# Designing a minibinder against Psychroflexus NlpE

The target, copper resistance protein NlpE from Psychroflexus: MKNILMFILVATLLSSCTKTKKQEQKEEKQEKQEEVIDNHTSQISLDWAGTYQGVIPCADCPGIEMTVKLSEDQSIEIKSVYQDKDTEFIEDSEFEWLDDGLRIYSEVDKQKYYFKIEENQIVFLDQEGNKIDSDLNYTLKKQTNEN

The starting minibinder, 94 residues long: QKYPGKKFELGGKKYTADDFIEKVLEEFAKLGDEEKIKEFIEKNAKDFPDLMFELLEIIKDSGALEGKIKDEKEKKELRKKLRRKINIYEISNQ

Structure prediction before any mutation:
């Protein structure tokens, strides 16, 4: 009786291991479907394509007027106007999503740009893709009338 | 935007961003040699060596160290790129 119960428990564990392999594959598929259902990444769930505008800090001027256009083909246009300076950039490049699906990266003319993509806004990030710890504005608002 | 207004120290003197750009261009042109410029950066820009190396790469790519920039338009464009690099460095390192 004890050896038969032990055999039944082992067989149940082996069936569980087999079911676990199939359930792990199902759970992996369900986890992938749950990841798809849990689409809270900006890349998947947001209407991120569009034009964003704001004024970010400037080290030697009142502010940098920045306009960023994100396109569905992953092209990016970055316009930067340095207030009270005779300095403007209009640059076209491509952007990449970081692995988190929340942040984008672009490099143009040896200048790196990181933005966090949020609902109806993007946030200018530091040169390592991290949030800038400041009380100043680094947010660009999505433009609704030109899309 | 309230920005604290930072000055860069080079050779014991502090500069605004525009004056700093002109000083960097002058010193790098005088040295001419990349290894001498790197040594200058290590000795004189201890608080921001990464910025100085990034400025050096922009200046090298422009051809300025080889005397290739004579046109006032090209000189203006180089200074705009250097100003952008300085600004983005400063506003990122709050």

The binder lays its helix 4 across the target's strands and loops. The site offers hydrophobic side chains (Ile56, Phe89, Tyr113, Phe124), acids (Asp60, Glu91, Asp109) and lysines (Lys85, Lys110). None of these binders has been made or assayed, so every structure and binding effect here is a prediction.

Each mutant is built on the baseline, the best design so far, and compared with it. Swaps always refer to binder residues.

## 1. Gln1Val

Problem: Does Gln1Val compromise recognition of the target?

Solution: No, predicted recognition is unaffected. At the binder's N-terminus, glutamine hydrogen-bonds to the backbone of target Val55 and Asn137 and rests on Pro57 and Leu136. Valine's side chain cannot hydrogen-bond and only grazes target Cys61 and Pro62, so the old contacts seem dispensable. The baseline stays.

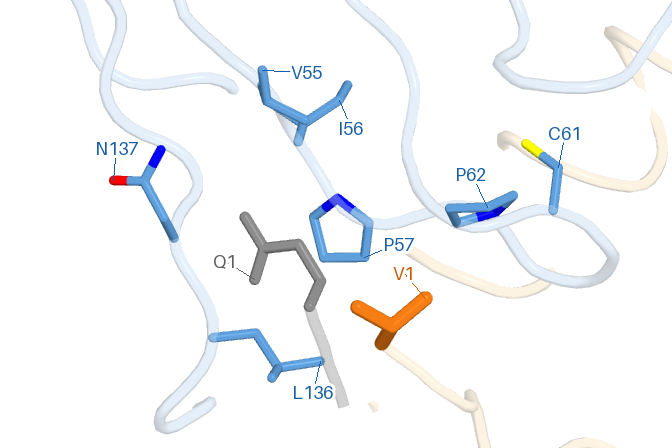
Gln1Val near target Val55, Pro57 and Asn137, with the old side chain gray, the new one orange and target residues blue. Here and below, any dashes link polar atoms that lie close in one sampled model; the text counts only contacts that most of the models share.

## 2. Leu56Phe

Problem: Is Leu56Phe harmful or helpful?

Solution: Neither, according to the prediction. This helix 3 position makes no lasting target contact with either side chain, which probably explains why the added bulk matters little. The swap is not kept.

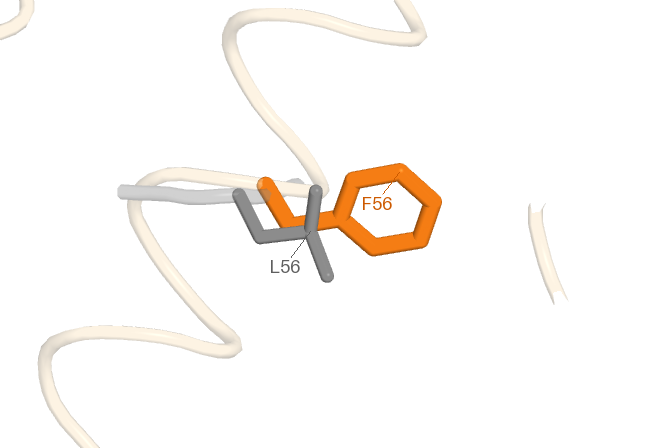
Leu56Phe, with no target residue close enough to draw.

## 3. Arg84Lys

Problem: Rank Arg84Lys against the baseline: which binds more strongly?

Solution: The baseline is predicted to bind more strongly, and it stays. From helix 4, arginine forms salt bridges with target Glu91 and Asp109 while lying against Phe89 and Gln111. Lysine keeps only Glu91 and Phe89. The charge is unchanged, so arginine's longer reach and broad guanidinium group are probably what let it span both acids.

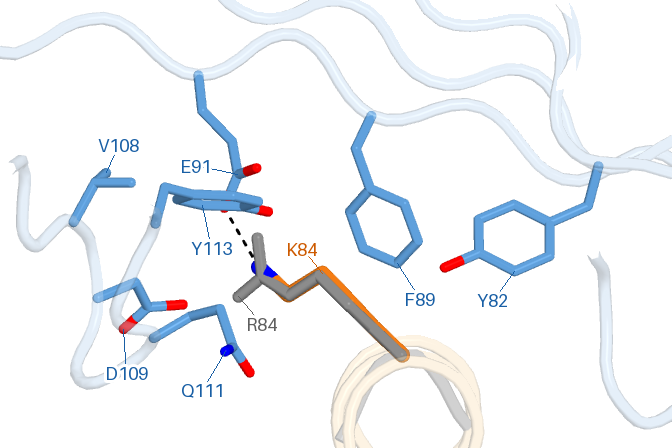
Arg84Lys among target Phe89, Glu91, Asp109 and Gln111.

## 4. Asp18Glu + Glu57Leu + Ile88Phe + Ser92Thr

Problem: Does this mutant represent an improvement in binding?

Solution: No; predicted binding is neither better nor worse, and the baseline stands. Glu18, in helix 1, keeps the salt bridge to target Lys85 and escapes the like charge of Asp60. Leu57, in helix 3, settles against target Lys110, which glutamate hardly reached.

In helix 4, Phe88 retains target Gln111, Tyr113 and Phe124 but loses Gln127, while Thr92 adds Phe124 and Ile132 to serine's contact with Asp126. The binder shifts position, and gains may be cancelling losses.

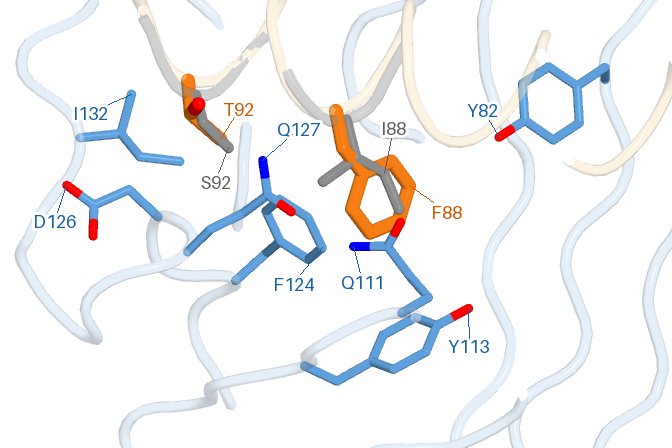
Ile88Phe and Ser92Thr near target Tyr113, Phe124, Asp126 and Ile132.

## 5. Lys2Tyr + Ala17Thr + Arg83Glu + Arg84Tyr

Problem: Do these swaps compromise recognition of the target?

Solution: Yes, predicted recognition is severely compromised, and the mutant is discarded. No reliable binding mode emerges, so only the old contacts can guide us. Lys2, in the N-terminal loop, skims target Leu136, and Ala17, in helix 1, touches Asp60.

The likelier culprits are in helix 4. Glu83 puts a negative charge where arginine paired with target Asp60, and Tyr84 cannot form salt bridges with Glu91 and Asp109. No single swap is isolated, however.

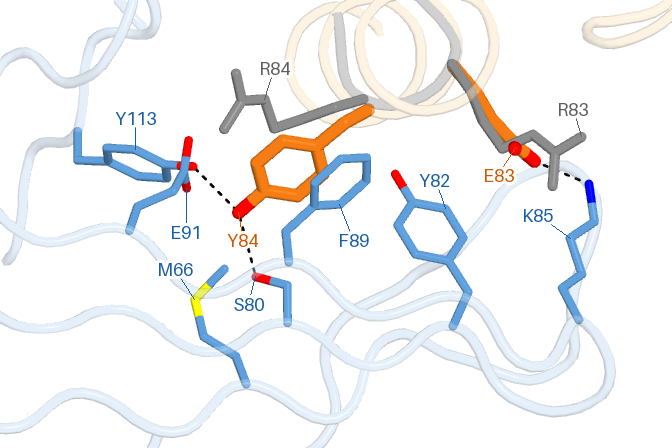
Arg84Tyr and Arg83Glu with target Tyr82, Lys85, Phe89 and Glu91.

## 6. Lys6Asp

Problem: Is Lys6Asp harmful or helpful?

Solution: Helpful, according to the prediction, and this mutant becomes the baseline. The swap reverses a charge in the N-terminal loop, yet neither side chain holds a steady contact with the target. Binder Gln1 even loses its hold on target Val55, Pro57 and Asn137. The contacts do not explain the gain.

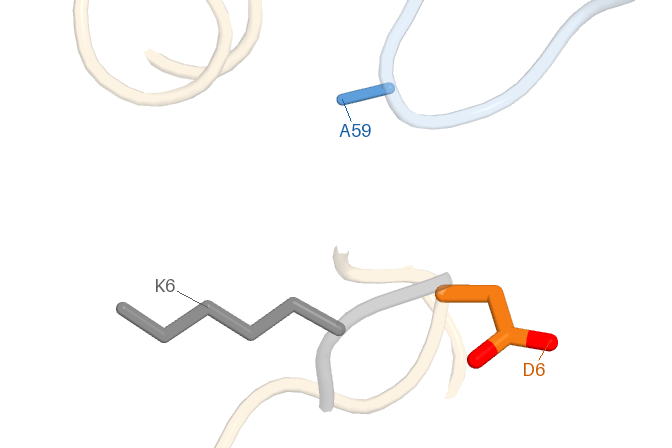
Lys6Asp with target Ala59.

## 7. Ser92Arg

Problem: Rank Ser92Arg against the baseline: which binds more strongly?

Solution: The baseline, by a large predicted margin, so serine stays. Near the end of helix 4, it sits against target Asp126. Arginine adds contacts with Phe124 and Gln127 and hydrogen bonds to the backbone of Lys112 and Leu125. But the binder shifts, and its Ile88 loses target Gln127. Accommodating the long side chain may cost more than the new contacts return.

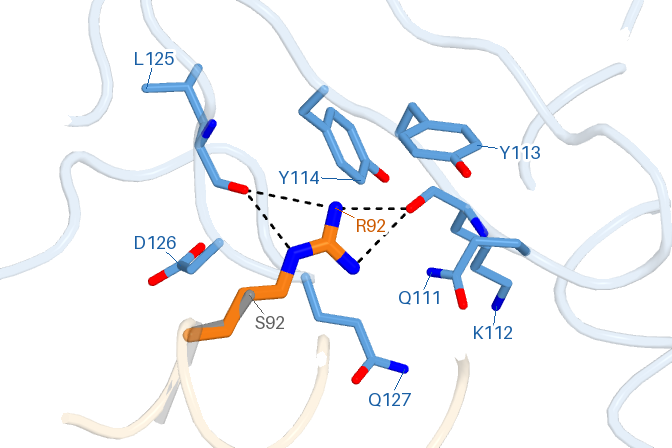
Ser92Arg near target Lys112, Leu125, Asp126 and Gln127, with the old binder laid onto the new pose.

## 8. Lys80Thr

Problem: Does the Lys80Thr mutant represent an improvement in binding?

Solution: No, a predicted regression, and it is dropped. Lysine extends from helix 4 over target Thr87 and Phe89 and hydrogen-bonds to the backbone of Glu88. Threonine keeps only Phe89, and binder Arg83 loses its hydrogen bond to target Thr87. Threonine is probably too short for this strand, and its branched side chain also suits helices less well.

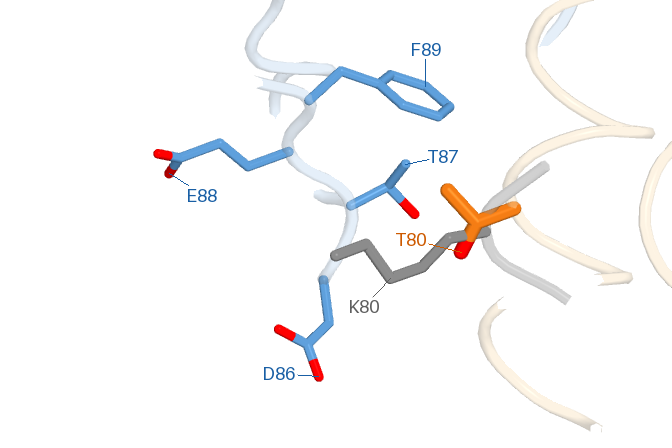
Lys80Thr beside target Thr87, Glu88 and Phe89.

## 9. Ala17Arg

Problem: Does Ala17Arg compromise recognition of the target?

Solution: No, recognition is expected to hold level, and the baseline is unchanged. From helix 1, arginine adds target Ala59 to alanine's contact with Asp60, but forms no salt bridge with that acid. Meanwhile, binder Asp18 and Asp61 lose their salt bridges to target Lys85 and Lys110, perhaps offsetting the extra packing.

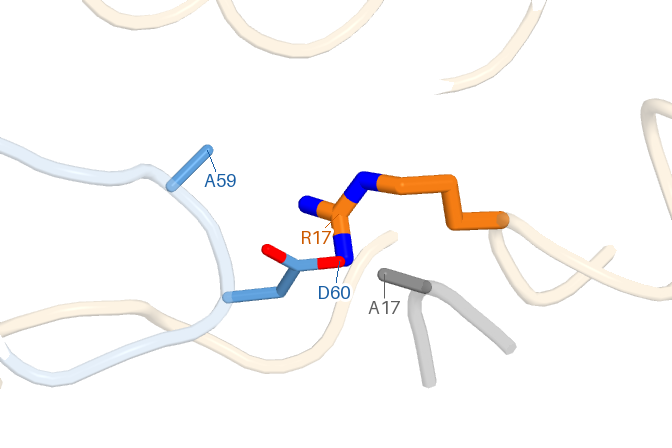
Ala17Arg beside target Ala59 and Asp60.

## 10. Ser92Asn

Problem: Is Ser92Asn harmful or helpful?

Solution: Harmful, the prediction suggests, so it is set aside. Asparagine leaves target Asp126 for Gln127, hydrogen-bonding to its backbone. Along helix 4, binder Lys85 loses its hydrogen bond to target Lys110, Ile88 loses Tyr113, and Ile91 loses Pro57 while gaining Ile132. As with arginine, a larger side chain reaching for new partners seems to unsettle its neighbors.

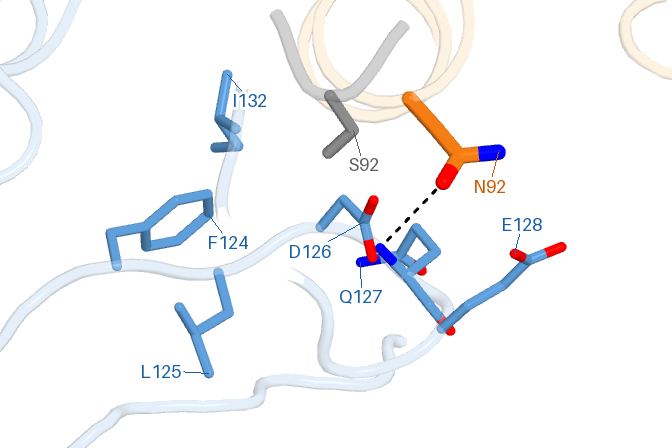
Ser92Asn near target Asp126, Gln127 and Ile132.

## 11. Gln1Met + Arg83Ile + Lys85Asp + Ile91Val

Problem: Rank this mutant against the baseline: which binds more strongly?

Solution: The baseline is predicted to be far stronger and is retained. The N-terminal swap removes only glancing contacts, but the others all weaken the contacts of helix 4. Ile83 gives up the salt bridge to target Asp60 and the hydrogen bond to Thr87. Asp85 loses lysine's hydrogen bonds to target Gln111 and the Lys110 backbone.

Val91, just one carbon smaller, keeps target Pro57 and a backbone hydrogen bond to Tyr138, but no longer nestles against Ile56, Cys58, Phe124 or Tyr138. Any of these losses could contribute.

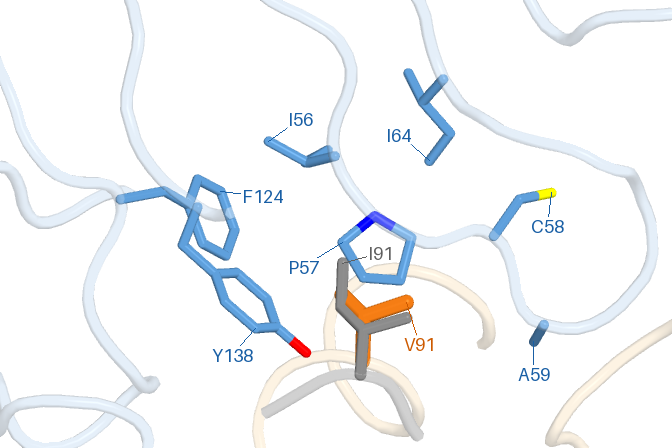
Ile91Val among target Ile56, Pro57, Cys58, Phe124 and Tyr138.

## 12. Asp6Arg + Asp61Ile + Arg83Ala + Ser92His

Problem: Does this mutant represent an improvement in binding?

Solution: No, a large predicted regression, and it is abandoned. The complex cannot be modelled with confidence. Ile61, in helix 3, removes the charge that paired with target Lys110. In helix 4, Ala83 cannot replace arginine's bonds to target Asp60 and Thr87, and His92 adds bulk where serine met Asp126. Arg6 returns positive charge to a loop position that lacked steady contact. We cannot divide the blame.

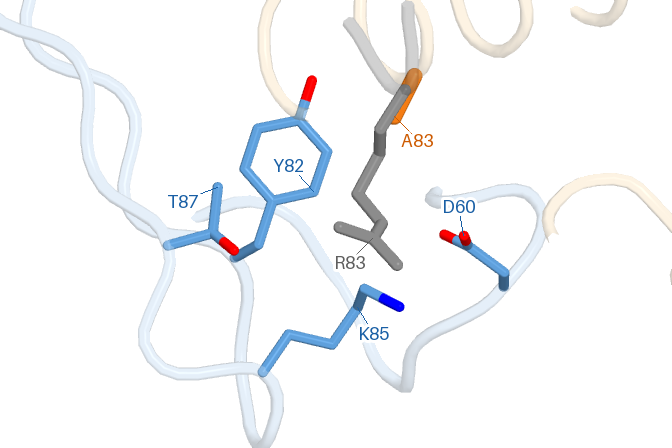
Arg83Ala with target Asp60, Tyr82, Lys85 and Thr87.

## 13. Lys2Asn + Gly5Pro + Asp6Leu + Ala17Val

Problem: Do these swaps compromise recognition of the target?

Solution: No, predicted recognition improves, and all four enter the baseline. In the N-terminal loop, Asn2 and Pro5 stay clear of the target, like the residues they replace, while Leu6 now brushes target Ala59. In helix 1, Val17 covers target Ala59 as well as Asp60.

Proline may stiffen the loop, and valine may add useful hydrophobic packing. Yet Arg17 reached the same residues without benefit, and no swap can be credited alone.

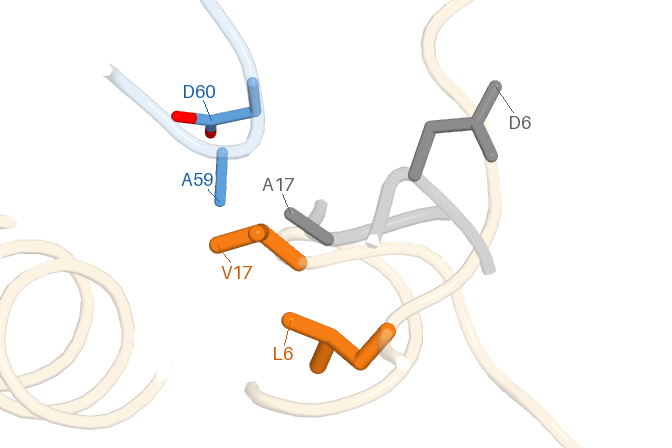
Ala17Val and Asp6Leu near target Ala59 and Asp60.

## 14. Lys76Met + Arg83Tyr + Arg84Tyr + Ile91Thr

Problem: Is this set of swaps harmful or helpful?

Solution: Very harmful, by prediction, so none is kept. All lie in helix 4, and the binder shifts. Met76 loses only a faint contact with target Asp86. Tyr83 hydrogen-bonds to target Asp60 and Tyr84 to Tyr113, but the arginines' salt bridges are gone. Smaller, polar Thr91 retains only Pro57 from isoleucine's hydrophobic surroundings. Lost charge pairing and lost packing probably both matter.

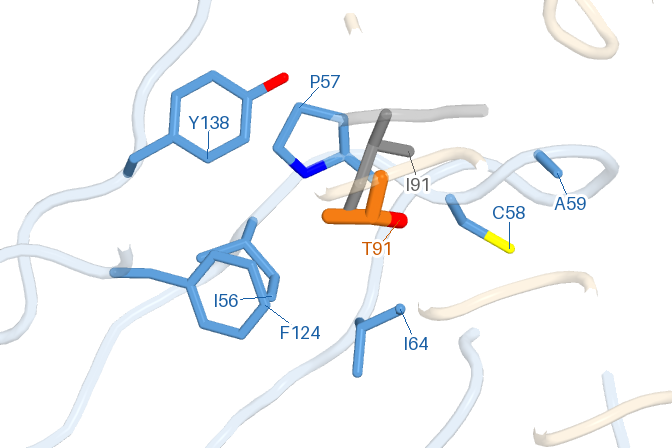
Ile91Thr among target Ile56, Pro57, Phe124 and Tyr138.

## 15. Ile88Asp

Problem: Rank Ile88Asp against the baseline: which binds more strongly?

Solution: The baseline is expected to bind far more strongly, and it stays. Isoleucine projects from helix 4 against target Gln111, Tyr113, Phe124 and Gln127, whereas the mutant finds no dependable binding position. Aspartate would lose hydrophobic packing and place a charge against aromatic rings. That reading fits the apparent tolerance of phenylalanine in mutant 4.

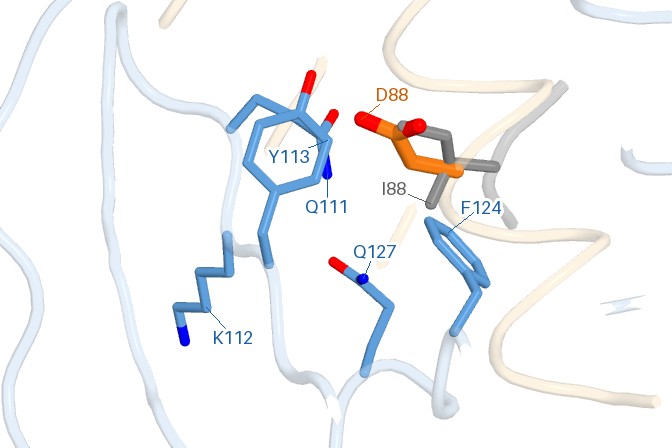
Ile88Asp near target Gln111, Tyr113, Phe124 and Gln127, with the mutant laid onto the earlier design's pose.

## What this target wants

The best design is mutant 13, which differs from the start by Lys2Asn + Gly5Pro + Lys6Leu + Ala17Val. Its interface is modelled confidently, and its predicted binding is far better than the starting design's.

Its sequence: QNYPPLKFELGGKKYTVDDFIEKVLEEFAKLGDEEKIKEFIEKNAKDFPDLMFELLEIIKDSGALEGKIKDEKEKKELRKKLRRKINIYEISNQ

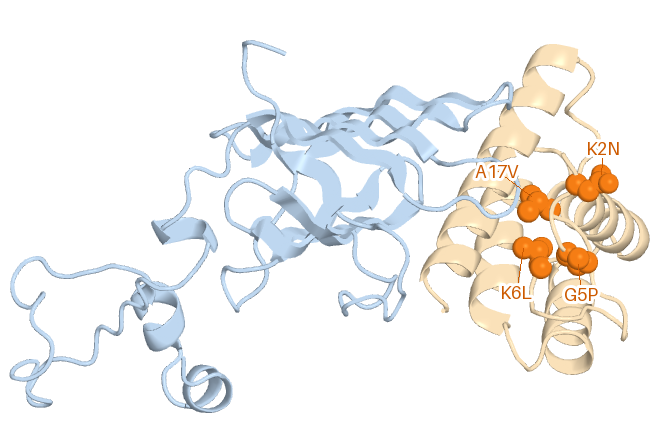
The final complex, with the target pale blue, the binder pale orange and side chains that differ from the start as orange spheres.

The predictions favor leaving helix 4 to carry the interface. Single swaps support arginine at 84 to span target Glu91 and Asp109, long lysine at 80 along Thr87, hydrophobic bulk at 88 against Tyr113 and Phe124, and small serine at 92 beside Asp126.

Combined swaps suggest, less firmly, keeping Arg83 for target Asp60, Lys85 for Gln111, Asp61 for Lys110, and Ile91 for the hydrophobic patch around Ile56 and Phe124. Binder Asn87 hydrogen-bonds to target Ala59 and Asp60 but is never varied.

The predicted gains come from the periphery, in the N-terminal loop and possibly at position 17, for reasons that remain uncertain. The predictions argue against shortening or neutralizing the basic side chains at 80 and 83–85, putting an acid at 88, shrinking 91, or enlarging 92 beyond threonine, even when doing so adds a hydrogen bond.